Designing a nanobody against a DUF6514 family protein

The nanobody covers a surface where a strand meets the C-terminal helix of its target, a DUF6514 family protein from Eubacteriales. The strand offers exposed backbone and charged side chains, while the helix mixes acidic and hydrophobic residues. All structures and binding effects described here are computed, and none has been measured.

Target sequence: MQYLYRPNECQMTFQEAGARQVYGIDCYRRDRKDAPPVAQYRDVSIDRGEMDRLADRCNRGQLDPLQLEDVILDAIL

Starting nanobody: QVQLQESGGGLVQPGGSLRLSCAASGSLFDASAAGWYRQAPGKQREPVAISRSDGTTNYAEPVKGRFTISRDNAQNKVYLQMNSLKPEDTAVYYCWLLDRAEGRFSWGQGTQVTVSS

Residues are numbered sequentially along each chain, without an antibody numbering scheme. At the start, the binder's CDR3 runs along target Y41 to V44, while CDR1 and CDR2 face the helix from E69 to L77. Changes always refer to the binder, and each variant is built on and compared with the current lead, initially the starting nanobody.

With I50V/N58V/L98K, predicted affinity decreases sharply. In the lead, I50 and N58 of CDR2 rest against target L77, with I50 also touching L73, and L98 of CDR3 lies against Y41 and E69. The variant has no reliable pose. Shorter side chains and a partly buried lysine could both be costly, but their effects cannot be separated.

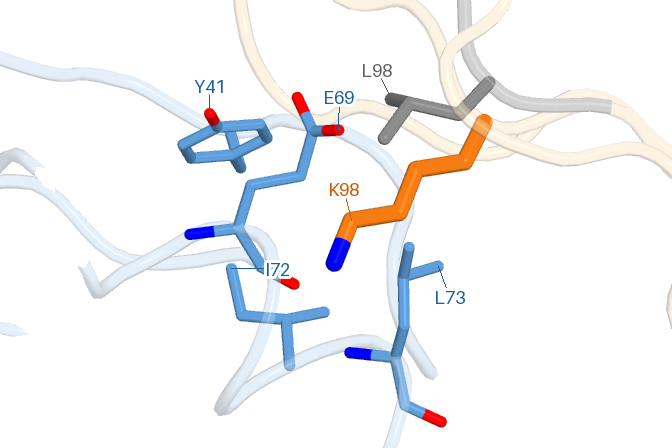
L98K overlaid on the earlier pose near target Y41, E69 and L73, with the old side chain gray, the new one orange and target residues blue. Dashes in these pictures mark polar contacts in a single prediction; the text follows the consensus of the predictions, so the two can differ.

R104S/F105D in CDR3 also brings a large decrease in predicted affinity. Binder R104 forms a salt bridge with target D43, and F105 sits among V44, I72, L73 and I76. The variant cannot be placed with confidence, plausibly because it removes a charge pair and puts an acid in a hydrophobic patch.

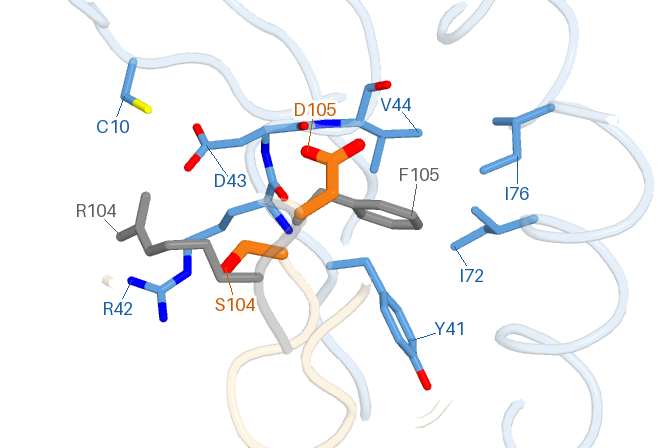
R104S/F105D overlaid on the earlier pose near target R42, D43, V44 and I76.

Predicted affinity decreases with F105I alone. Isoleucine keeps the hydrophobic character, yet the pose is uncertain. Its branching near the backbone may fit poorly where the main chain of residue 105 hydrogen-bonds to that of target R42.

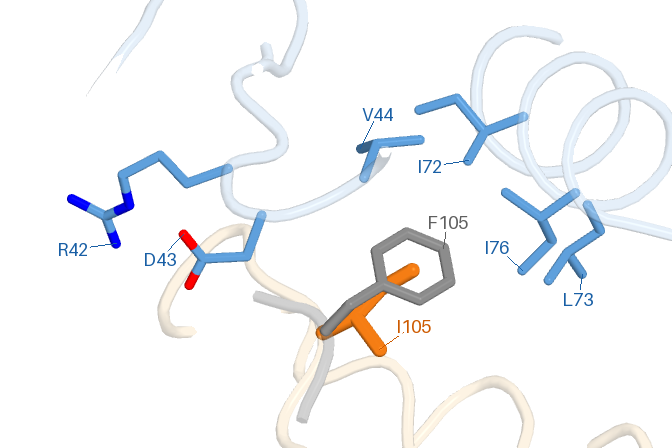
F105I beside target R42, V44, I72 and I76.

F29D/D30N leaves predicted affinity about the same. Neither CDR1 position touches the target steadily before or after, which probably explains the indifference. The lead stays.

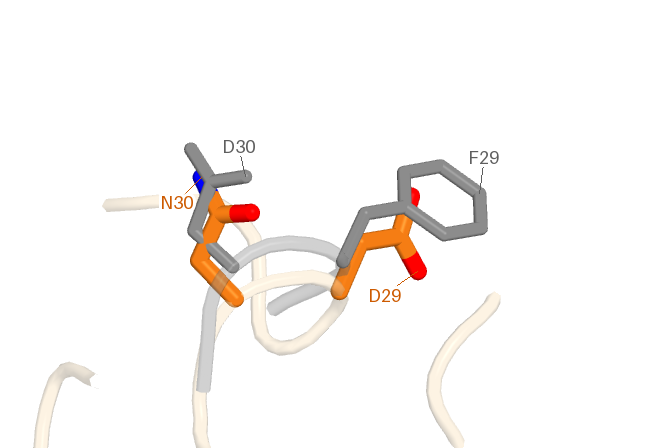
F29D/D30N, with no target residue near enough to draw.

For I50L/W96F, predicted affinity is again essentially unchanged. Leucine keeps the contacts of I50 with target L73 and L77, while the smaller F96 in CDR3 loses those of W96 with L73 and I76. The contacts do not explain why that loss is tolerated, and neither change is kept.

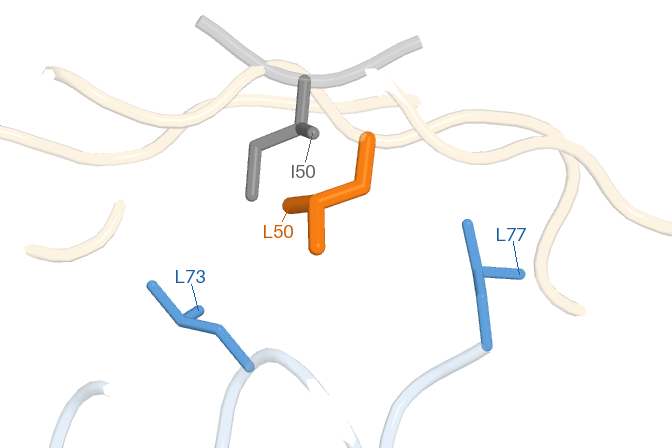
I50L beside target L73 and L77.

L98F decreases predicted affinity sharply. The leucine fits against target Y41 and E69, where strand and helix meet, and phenylalanine yields no dependable pose. A rigid ring may be too bulky for this space.

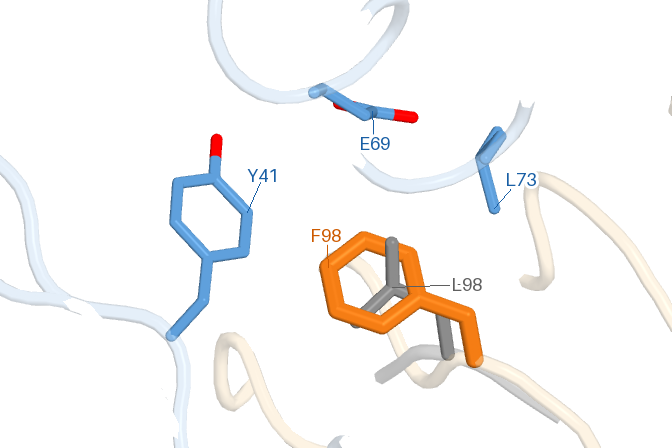
L98F beside target Y41, E69 and L73.

A large decrease in predicted affinity follows R52N/G103S/R104W. In the lead, R52 of CDR2 forms salt bridges with target D70 and D74, G103 pairs backbone to backbone with R42, and R104 pairs with D43. The variant's placement is unresolved. Losing both arginines against acidic partners is a likely cause, though no one change can be blamed.

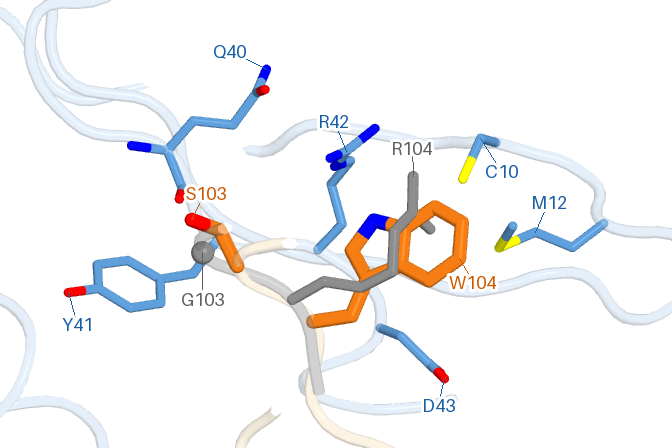
G103S/R104W near target Y41, R42 and D43.

On its own, R104N decreases predicted affinity and leaves the pose in doubt. Asparagine removes the positive charge close to target R42, but it cannot form the salt bridge with D43. The attraction apparently outweighs the repulsion.

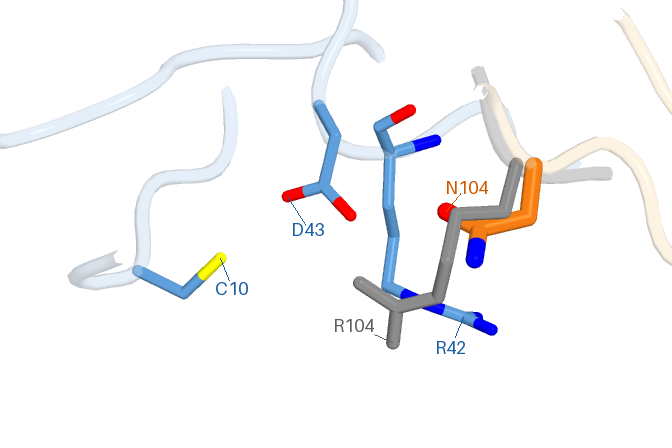
R104N beside target R42 and D43.

With R52L/W96R, predicted affinity decreases steeply. Leucine cannot pair with target D70 and D74 as R52 does, and arginine brings charge to where W96 meets L73 and I76. No trustworthy pose emerges, and either mismatch could be responsible.

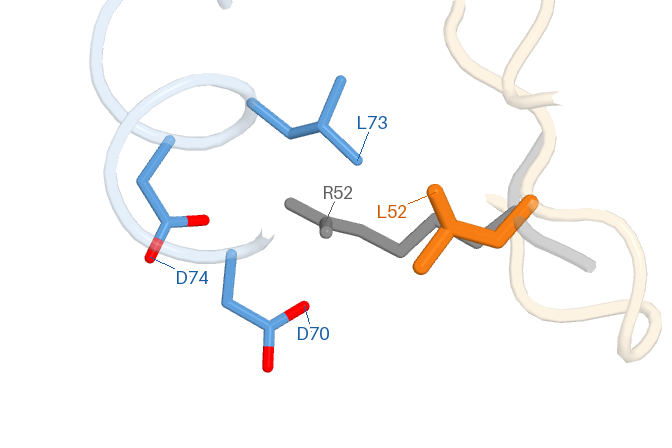
R52L overlaid on the earlier pose near target D70, L73 and D74.

S53D/N58R/G103I increases predicted affinity. Position 53 of CDR2 makes no steady contact either way. R58 still lies against target L77 and adds a hydrogen bond to its backbone, a sensible place for a positive side chain because L77 ends the chain. I103 trades glycine's backbone bond with R42 for packing against Y41.

Elsewhere, binder Y37 gains contact with target I76, while binder R45 loses a salt bridge with E50, R104 stops packing against D43, and F105 leaves L73. The credit cannot be assigned to one change, and all three pass into the new lead.

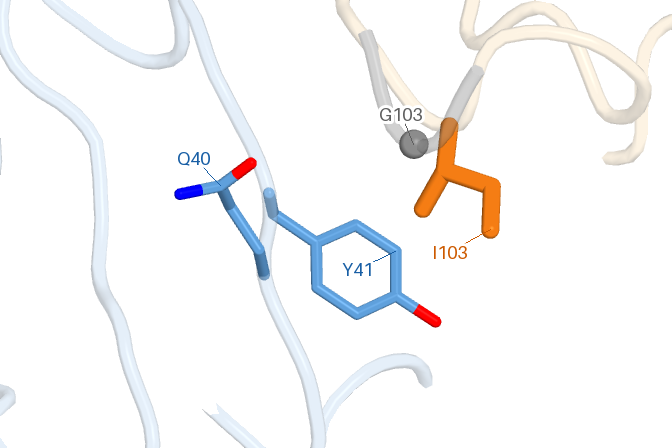
G103I beside target Q40 and Y41.

Predicted affinity decreases greatly with F105T. In the current lead, F105 touches target D43, V44, I72 and I76 and bonds to the backbone of R42. Threonine is more polar and branches like isoleucine, which may be why no convincing pose is found.

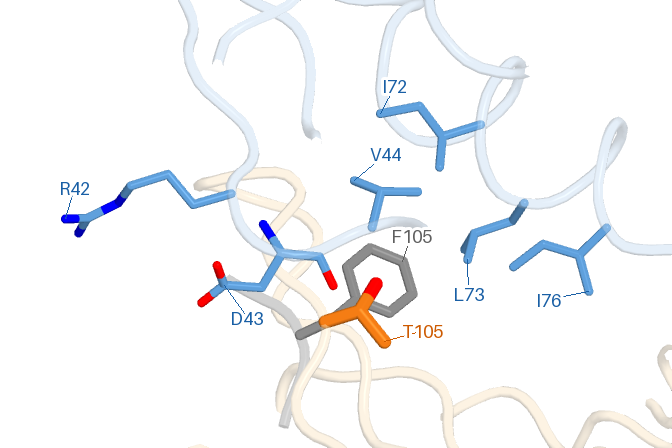
F105T overlaid on the earlier pose near target R42, V44, I72 and I76.

F105A likewise produces a large decrease in predicted affinity and an uncertain pose. A methyl group cannot replace the ring's packing against target V44, I72 and I76. This lead, which already lacks the backbone bond at 103, may depend on that packing.

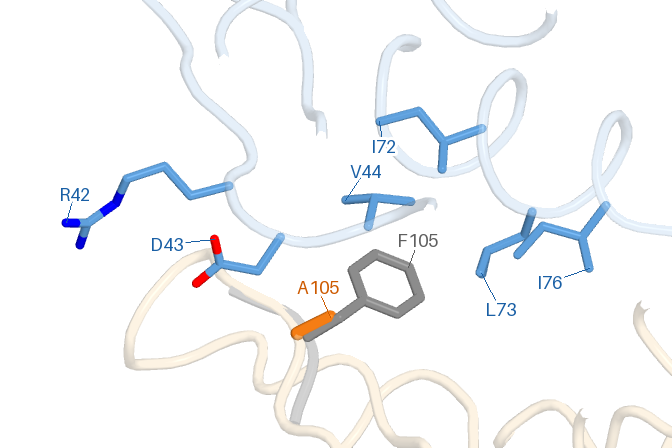
F105A beside target R42, V44, I72 and I76.

Under S32Y/W96L, predicted affinity decreases sharply. S32 in CDR1 hydrogen-bonds to target E69, and W96 covers L73 and I76. The variant has no settled placement. Tyrosine may crowd the first site, or leucine may underfill the second.

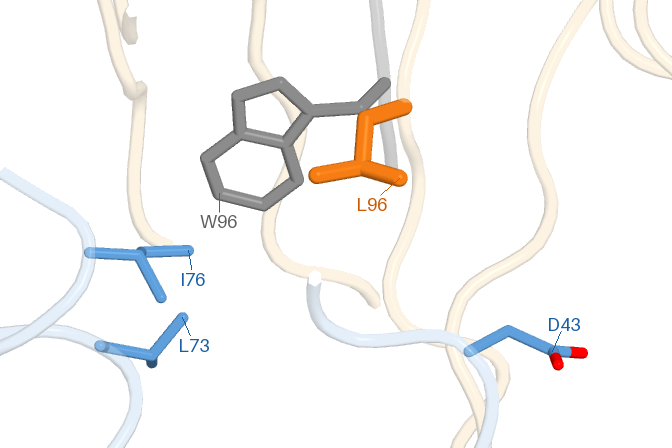
W96L beside target D43, L73 and I76.

R58E/I103G decreases predicted affinity. Glycine gives up target Y41 and recovers the backbone bond with R42, and binder F105 regains L73. E58 still touches L77, but it loses the hydrogen bond and brings negative charge close to target D74. That repulsion is a plausible cause.

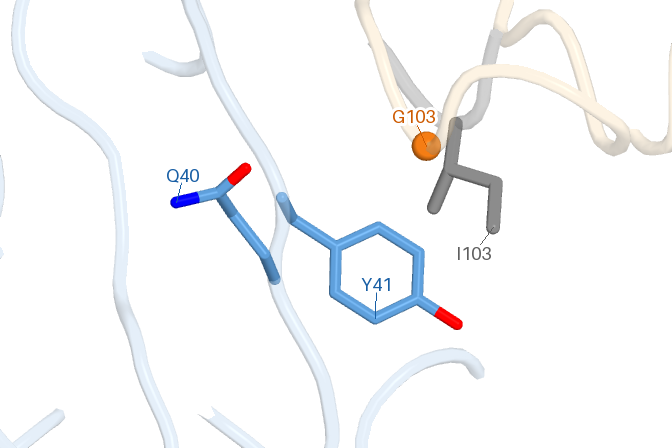
I103G from the R58E/I103G variant, beside target Q40 and Y41.

D30S/I103G increases predicted affinity and becomes the current lead. Position 30 remains out of steady contact, while G103 again exchanges Y41 packing for the bond with target R42. Binder L98 now reaches L73, R100 forms a salt bridge with E69, and R104 packs against D43 once more. Since the previous variant also carries G103, its decrease probably stems from R58E, although D30S may contribute to the difference.

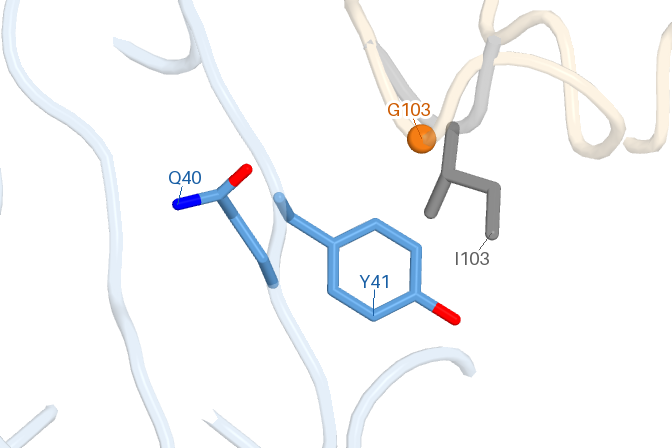
I103G from the D30S/I103G variant, beside target Q40 and Y41.

Made on this lead, F105A increases predicted affinity and is carried forward. Alanine gives up the ring's contacts with target D43, V44, I72 and I76 but retains the backbone bond with R42. The binder appears to settle differently. Framework R45 loses a hydrogen bond to target S45 and meets F14, despite coming near the positive R20. Binder I50 shifts from L73 to I76, and Y37 loses I76.

The same change therefore has opposite predicted effects in leads that differ only at 30 and 103. Perhaps the restored backbone bond at G103 holds CDR3 well enough for the ring to be spared.

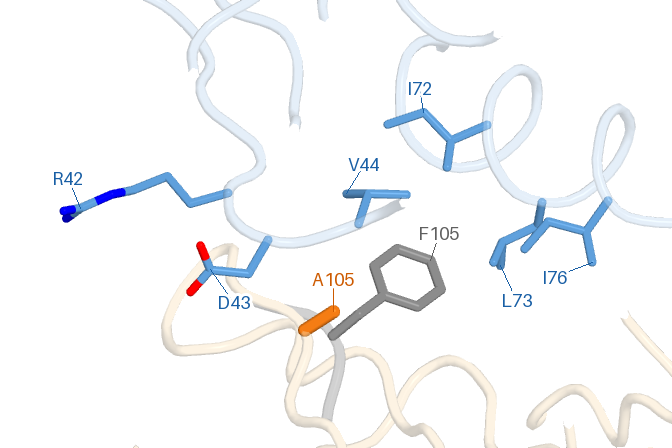
F105A in the design carrying S30 and G103, beside target R42, V44, I72 and I76.

Predicted affinity holds roughly steady with F29A/D54E. These CDR1 and CDR2 positions have no lasting target contact in either form, and the lead is retained.

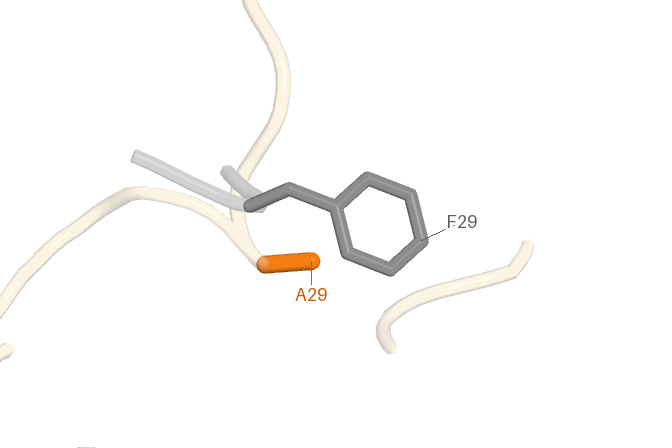
F29A, with no target residue near enough to draw.

With S32N/I50M, predicted affinity decreases. N32 preserves the serine's hydrogen bond and packing with target E69, and M50 adds L73 to its contacts with I76 and L77. Binder A105 gains V44, but L98 loses L73. Methionine may displace L98, though the contacts do not clearly account for the decrease.

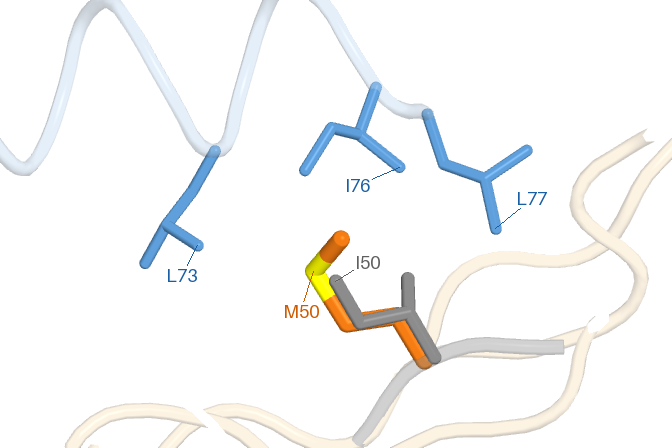
I50M beside target L73, I76 and L77.

The best design overall is the lead carrying D30S/S53D/N58R/F105A, with glycine back at 103. Its predicted affinity is far higher than that of the start, and its interface is modelled with confidence.

Final nanobody: QVQLQESGGGLVQPGGSLRLSCAASGSLFSASAAGWYRQAPGKQREPVAISRDDGTTRYAEPVKGRFTISRDNAQNKVYLQMNSLKPEDTAVYYCWLLDRAEGRASWGQGTQVTVSS

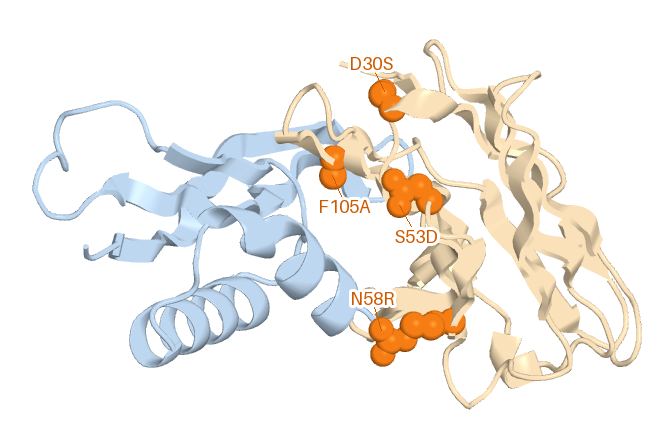
The final complex, with the target pale blue, the binder pale orange and side chains that differ from the start as orange spheres.

Along the target's strand, the predictions favor backbone pairing of binder 103 and 105 with R42, and an arginine at 104 to meet D43. Glycine suits 103, and alanine is favored at 105 in the design with G103 and S30. In the final model, binder W96 and W107 add hydrogen bonds to the backbone of V44 and D43, and framework R45, Y94 and W107 gather around target F14.

Along the helix, they favor moderately sized hydrophobic side chains against L73, I76 and L77, such as leucine at binder 98 and isoleucine or leucine at 50, with an aromatic residue at 96. Positive and polar groups surround these: binder R52 meets D70 and D74, R58 meets the backbone of L77, and S32 and R100 meet E69.

The predictions argue against an acid at 58, a ring at 98, isoleucine, threonine or aspartate at 105, and removing the arginine at 104 or, less certainly, at 52. Binder positions 29, 30, 53 and 54 make no steady contact and appear more forgiving. A change rejected on one lead can be worth revisiting once its neighbors have changed.